A binder at this site has to satisfy two kinds of chemistry at once: the backbone hydrogen bonds offered by an exposed strand edge, and a greasy patch beside it, on a helix fringed with polar and positively charged side chains. The target is a surface antigen domain-containing protein from Roseobacteraceae, and the binder is a 67-residue minibinder.

Target sequence: MRAKILLSAALLALPLMGSGEAQARSLGKILYDSGLSQSDLSAMEKAGSQLVEPLGQTGDARRWSNPASRSKGAVTLGRIDGNCAELVHRVSTVKRPEPATFRTWRCRTADGGWRVSPGPE

Starting binder: MIRRVTRFSNGAYIKVVADEDTDYIFVLYQEEDGDIYIYFFDASSEEGEERAEANAEKLIREERRKQ

The predicted pose of the binder on its target:
């Protein structure tokens, strides 16, 4: 299969779906069994971004809730290690009312944004 | 697409998943009665895939030591 200039240009023309939207879709695939809706995932992503843009302090938290799905959660800024920050999500849904805890990393990129990451190292 | 699943008798598991819509591979680790850890790797190059597999192998070794 041969890459064409049109396909390359189309891929370059879509960087606007960068870290935020792509991260939300990736988390949705991981958590599809949890009962989280797409709008839940968007609220989660927004809350997380508020903790790192600009970077806050360990213990800072943002909460979110979604009346349509009755899902809710909180994200807490956890460990900060160099250019990386841990986000700790606690989430409950109608399907899984006992809160589940998810831990992810975001690291600062050269352009100053924060992207999902394997963590420091 | 799920590339590997390792399950343990205590209920913990580790998955390596390639995202269909992005160049991410992620390693998902569910602790026994604990948190879910999600490690995202940029697999736009072969290095990212190798790093994700190495991360999963480390987690598997550590979990086996608990058994």
């Amino acid at each position: 299969m041969r890459a064409k200039i049109l396909l390359s240009a189309a891929l370059l023309a879509l960087p606007l779906m960068g870290s935020g939207e792509a991260q939300a879709r990736s988390l949705g695939k991981i958590l599809y069994d949890s009962g989280l809706s797409q709008s839940d995932l968007s609220a989660m992503e927004k809350a997380g971004s508020q903790l790192v843009e600009p970077l806050g302090q360990t213990g800072d938290a943002r909460r979110w809730s979604n009346p349509a799905s009755r899902s809710k959660g909180a994200v807490t800024l956890g460990r900060i290690d160099g250019n990386c920050a841990e986000l700790v999500h606690r989430v409950s849904t109608v399907k899984r009312p006992e809160p589940a805890t998810f831990r992810t990393w975001r690291c600062r990129t050269a352009d100053g944004g924060w992207r999902v990451s394997p963590g420091p190292e | 697409m799920i590339r590997r699943v390792t399950r343990f008798s205590n209920g913990a598991y580790i998955k390596v998943v390639a995202d269909e819509d992005t160049d991410y591979i992620f390693v998902l680790y569910q602790e026994e009665d604990g948190d879910i850890y999600i490690y995202f790797f940029d697999a736009s190059s072969e290095e990212g895939e190798e790093r994700a597999e190495a991360n999963a192998e480390k987690l598997i070794r550590e979990e086996r030591r608990k058994q």

All structures and outcomes here are computational estimates, and none has been measured.

At the start, the binder's fourth strand pairs with the target's strand through backbone hydrogen bonds from I36 and I38. Binder residues F26, L28, I38 and F40 gather around I30 on the target's helix, while D19, D21 and D35 form salt bridges nearby. Each round mutates the working design, the best so far, and is compared with it.

Round 1 combines D21->N and I36->L, and is expected to hurt. The binder's loop residue D21 pairs with the target's K29, a charge interaction that neutral asparagine cannot keep, and I36 lies against target F102. The variant has no reliable pose, so neither mutation can be singled out.

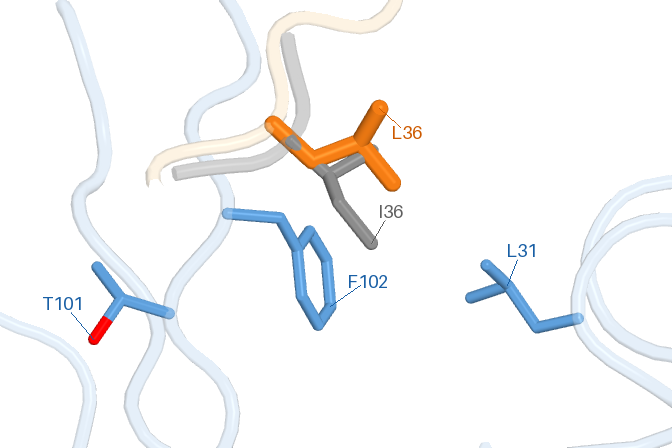
I36->L near target L31, T101 and F102, with the old side chain in gray, the new one in orange and target residues in blue. Each close-up shows one of several predicted models, with close polar atoms joined by dashes; the text counts only contacts that most of the models share.

In round 2, D35->Y with I38->F is expected to hurt badly. Both sit on the pairing strand, D35 against target T101 and R103, and I38 against target I30 and T104. Two new rings might crowd this seam, though the prediction is too uncertain to show it.

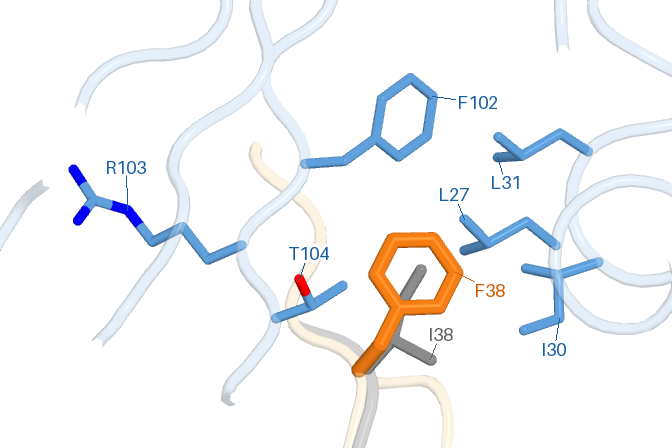
I38->F laid onto the earlier pose, near target L27, I30, F102 and T104.

Round 3 makes only Y39->W, which is expected to hurt. The tyrosine rests on the target's P118, and aromatic rings often sit well on proline. Tryptophan's larger ring may fit less well here, but there is no dependable placement to inspect.

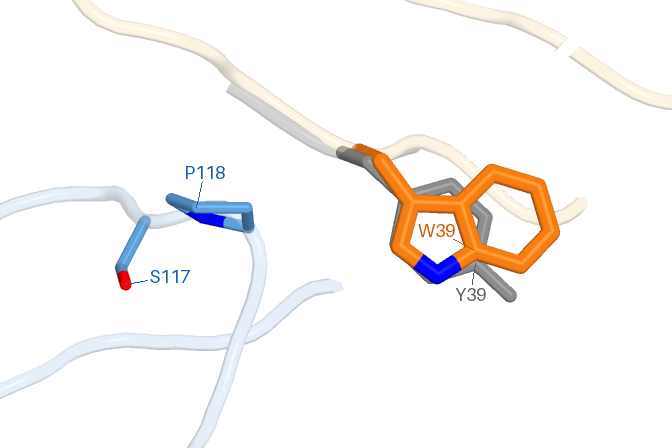
Y39->W beside target S117 and P118.

Round 4 pairs D35->Y with F41->Y, and a large loss is expected. The first swaps the acid facing target R103 for a bulky ring, and the second adds a hydroxyl to a ring touching target P118. How this variant would dock is unresolved.

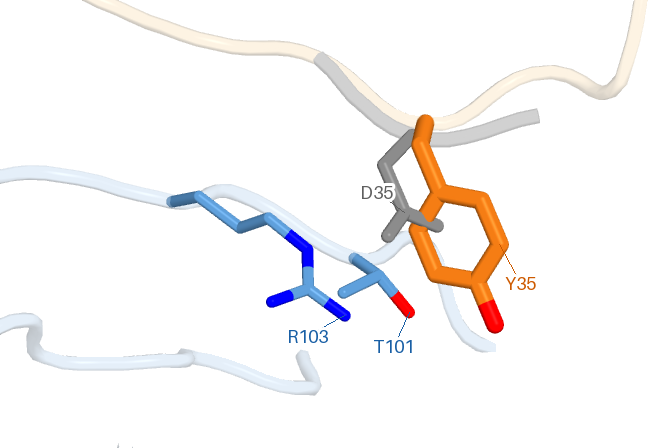
D35->Y laid onto the earlier pose, beside target T101 and R103.

Round 5 brings together I36->L and F41->Y, which are expected to help greatly. L36 keeps the backbone bonds to target T101 and R103 and the contact with F102, while Y41 stays on P118. Nearby, binder I38 trades target T104 for F102, and binder Y39 reaches W105. The strand may be settling more snugly, though the credit cannot be divided. Both mutations enter the working design, and suspicion for rounds 1 and 4 shifts toward D21->N and D35->Y.

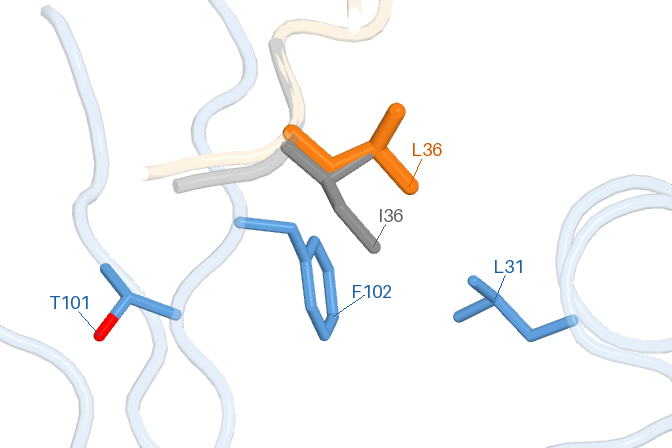
I36->L among target L31, T101 and F102.

For round 6, F26->V and F40->L together are expected to hurt substantially. On the binder's third strand, V26 keeps target I30 and trades S26 for L27. L40 keeps target L27 and V116 and gains Q23, but lets go of S117. Binder Y24, I38 and Y39 also lose their contacts with V116, I30 and W105, respectively, suggesting that the smaller pair disturbs the surrounding packing.

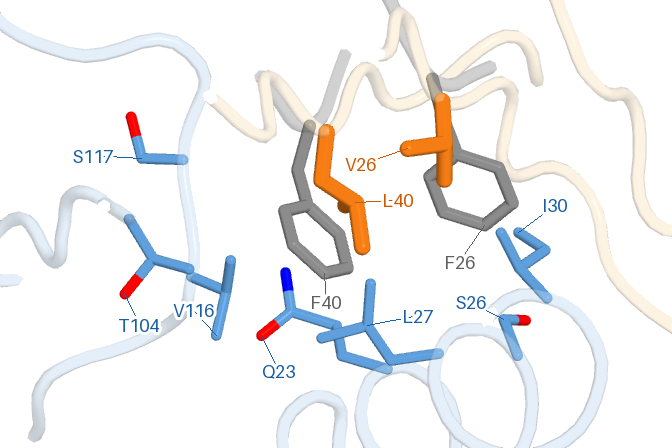
F26->V and F40->L near target S26, L27, I30, V116 and S117.

Round 7 tests Y37->N with the reversion Y41->F, and the expected harm is large. Y37 lies against the target's R103, and asparagine offers an arginine much less surface than a ring does. With part of round 5 also undone and no trustworthy pose, the cause stays open.

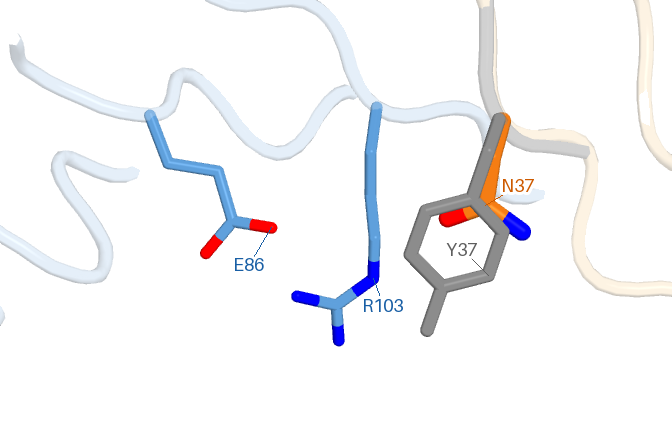
Y37->N laid onto the earlier pose, near target E86 and R103.

Y24->D and L28->F, in round 8, are expected to hurt severely. These third-strand residues touch target V116 and I30, respectively. A charge beside valine or extra bulk beside isoleucine could each be costly, but the model cannot place the variant with confidence.

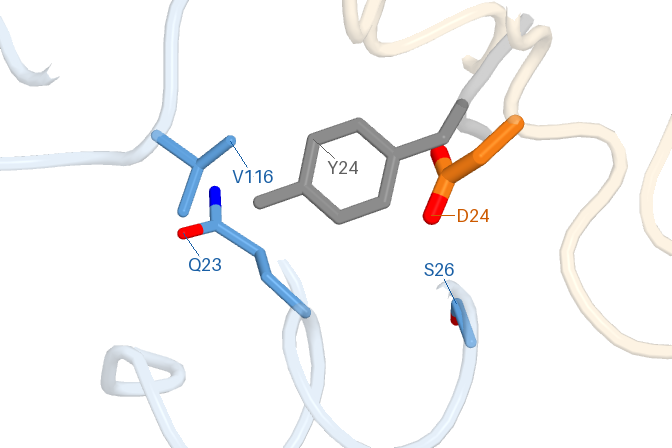
Y24->D near target Q23, S26 and V116.

Round 9 tries L28->E alone, and it is expected to hurt a great deal. No convincing complex emerges. Leucine covers the target's I30, so a plausible reason is that glutamate must shed water there without gaining a polar partner.

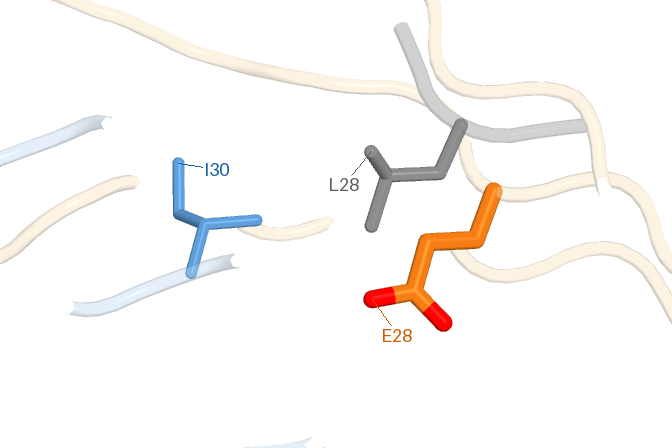
L28->E beside target I30.

In round 10, T22->N is expected to help. The binder's loop threonine only grazes target A22 and S26, whereas asparagine hydrogen-bonds to R25 and S26. Its longer reach and amide group seem suited to this polar part of the helix. Binder Y24 also picks up target S26, and F40 picks up T104. N22 is carried forward.

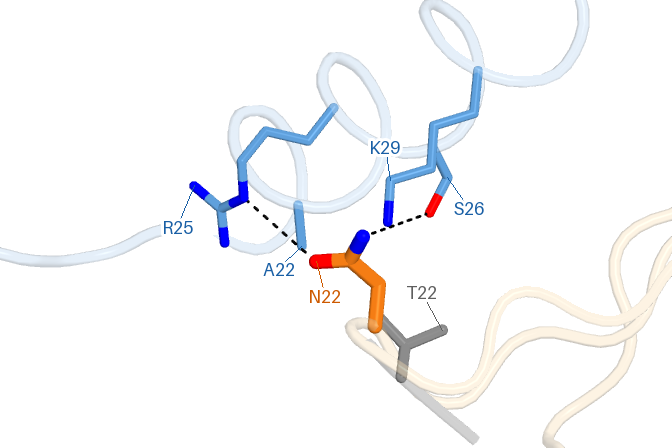
T22->N near target A22, R25, S26 and K29.

Round 11 combines D19->N with I38->V, for a large expected setback. On the binder's second strand, N19 keeps the hydrogen bond to target S26 but loses the salt bridge to K29. Binder D21 loses its own bridge too, although E20 forms one instead. The shorter V38 retains its backbone bond and F102 contact while trading target L27 for T104. Weaker charge pairing, thinner packing or both could be responsible.

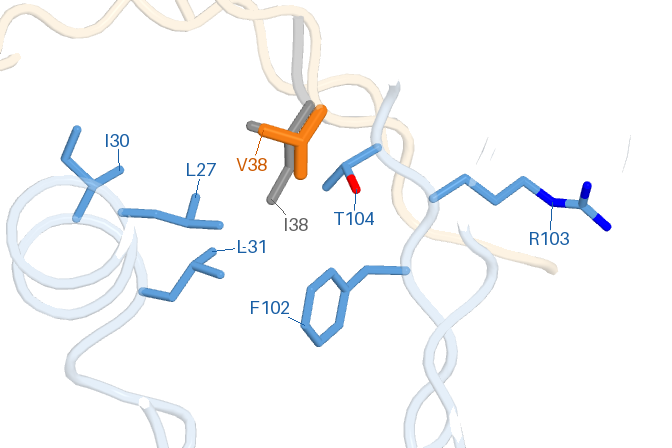
I38->V among target L27, I30, F102 and T104.

The round 12 mutations, D35->Q and Y41->L, are expected to hurt considerably. One neutralizes the acid beside target R103, and the other removes the ring from target P118. The binding geometry becomes uncertain, leaving their contributions unknown.

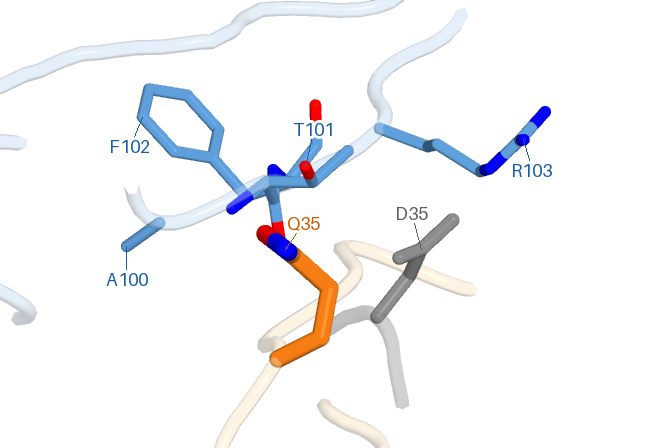
D35->Q laid onto the earlier pose, near target T101, F102 and R103.

Round 13 makes D21->S and R51->Q, and is expected to do serious harm. S21 hardly reaches the target's K29, and Q51, on the binder's helix, no longer holds target E121. Binder Y24 also slips off S26. The lost salt bridges are a reasonable explanation, though their separate worth is untested.

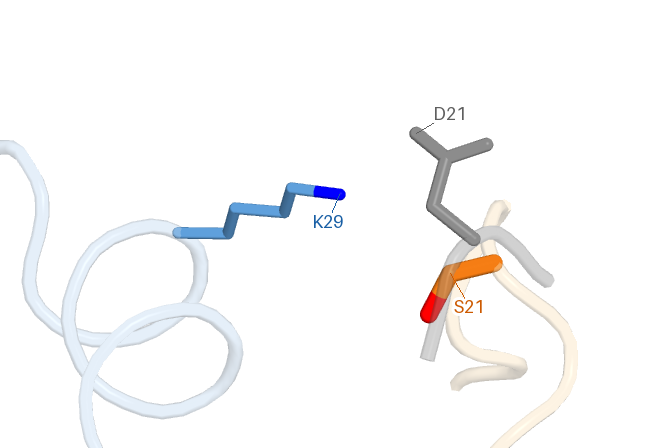
D21->S beside target K29.

Round 14 introduces D23->G and F26->N, which are expected to help. Binder position 23 has no steady target contact before or after. N26 still touches target I30 and now hydrogen-bonds to S26, while binder N22 gives up its bond to that serine and settles against A22. An amide may suit this border between polar and greasy surface, but glycine could also be helping the neighboring turn. The working design takes both.

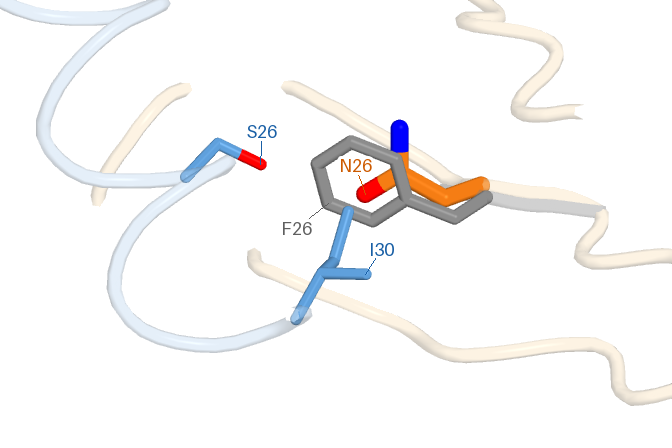
F26->N beside target S26 and I30.

In round 15, D35->Y and I38->M are expected to hurt markedly. Methionine replaces a branched side chain resting on target I30 and F102 with a flexible one, and no credible pose results. Every variant with Y35 has now fared badly, though always with a second mutation.

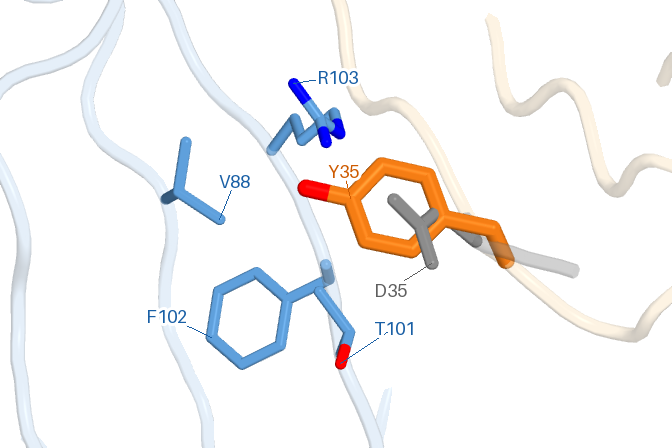
D35->Y laid onto the earlier pose, near target V88, T101 and R103.

Round 16 pairs G23->L with F40->W, and is expected to hurt. L23 merely brushes target A22. W40 loses T104 but adds Q23, S26 and a backbone bond to S117. Meanwhile, binder D19 loses its bridge to target K29, as E20 takes over and D21 pairs with R25. The larger residues may be displacing the loop, and the added contacts bring no predicted advantage.

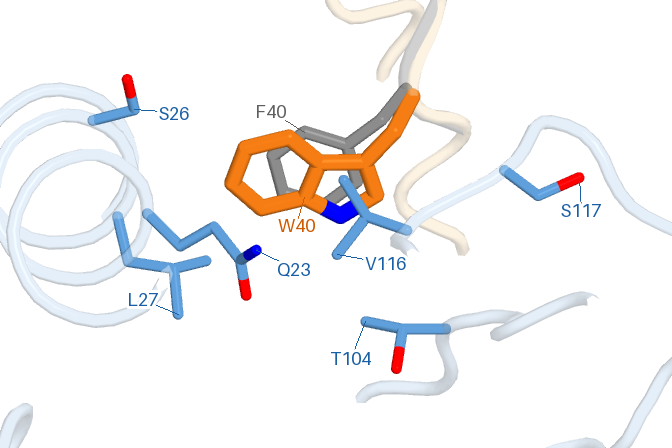
F40->W among target Q23, S26, L27, T104, V116 and S117.

F40->M, alone in round 17, is expected to hurt. Phenylalanine spans target L27, T104, V116 and S117, but methionine holds only V116, which binder Y24 also loses. Taken with the leucine and tryptophan variants, this suggests that the pocket prefers a flat ring of phenylalanine's size.

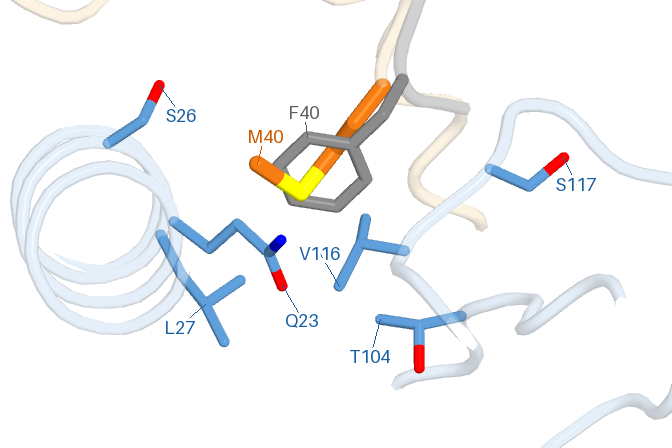
F40->M near target L27, T104, V116 and S117.

Round 18 tests D35->V, which is expected to make little difference. Valine still lies against target T101 and R103, without the salt bridge. That bridge therefore looks dispensable, at least with a compact, strand-friendly replacement, and lost charge alone is unlikely to explain the earlier variants here. The working design keeps D35.

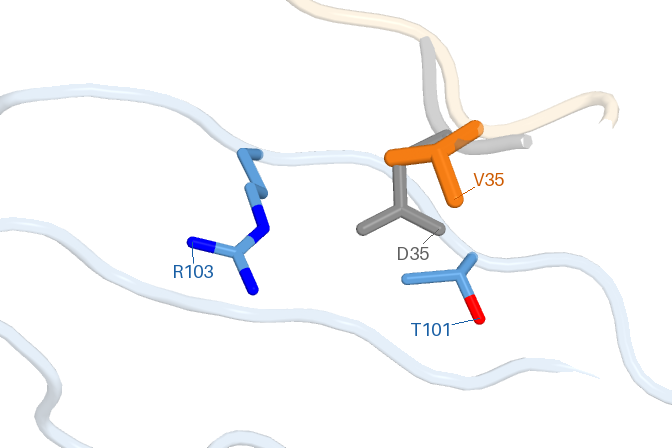
D35->V beside target T101 and R103.

In round 19, I38->F with Y41->I is expected to hurt sharply. It adds a ring against target I30 and F102 and takes one away from P118. Crowding and lost coverage are both possible, but no reliable pose is available to distinguish them.

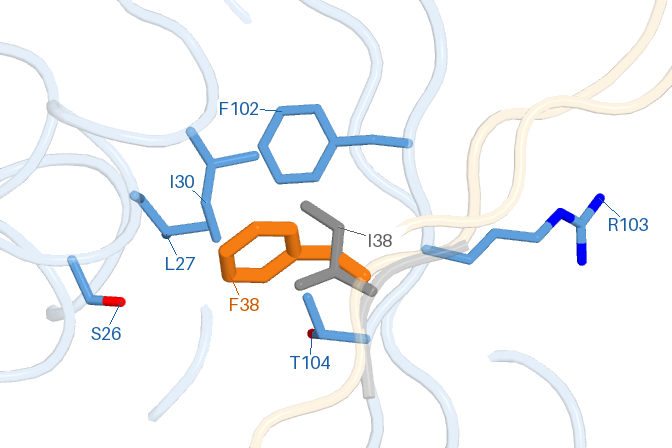
I38->F laid onto the earlier pose, near target L27, I30, F102 and T104.

The best design overall comes from round 14 and carries T22->N, D23->G, F26->N, I36->L and F41->Y. Its interface is modelled with confidence, and it is predicted to bind far better than the starting design.

Final binder: MIRRVTRFSNGAYIKVVADEDNGYINVLYQEEDGDLYIYFYDASSEEGEERAEANAEKLIREERRKQ

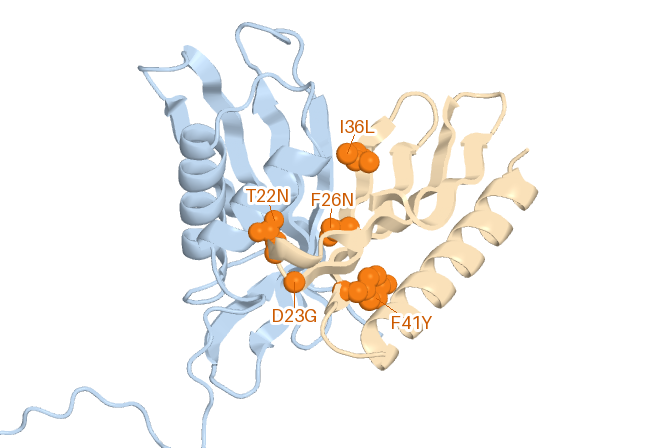
The whole final complex, with the target in pale blue, the binder in pale orange and side chains that differ from the start as orange spheres.

For this target, the predictions favor a binder strand whose positions 36 and 38 make backbone bonds to target T101 and R103, with leucine at 36 and isoleucine at 38. They favor a hydrophobic center, with binder L28 on target I30 and F40 between L27 and V116. Tyrosines at binder positions 24, 37, 39 and 41 cover target V116, R103 and P118, although only 39 was tested alone.

At the polar rim, they favor asparagine at binder position 22 near target R25 and, together with G23, at 26 near S26. Variants that give up the binder's charges at D19, D21 or R51, which face target K29 and E121, fare worse, always in paired mutations. Position 35 accepts either aspartate or valine. The clearest things to avoid are glutamate at 28, tryptophan at 39 and methionine at 40, with more tentative warnings against tyrosine at 35, replacing I38 and removing the ring at 41.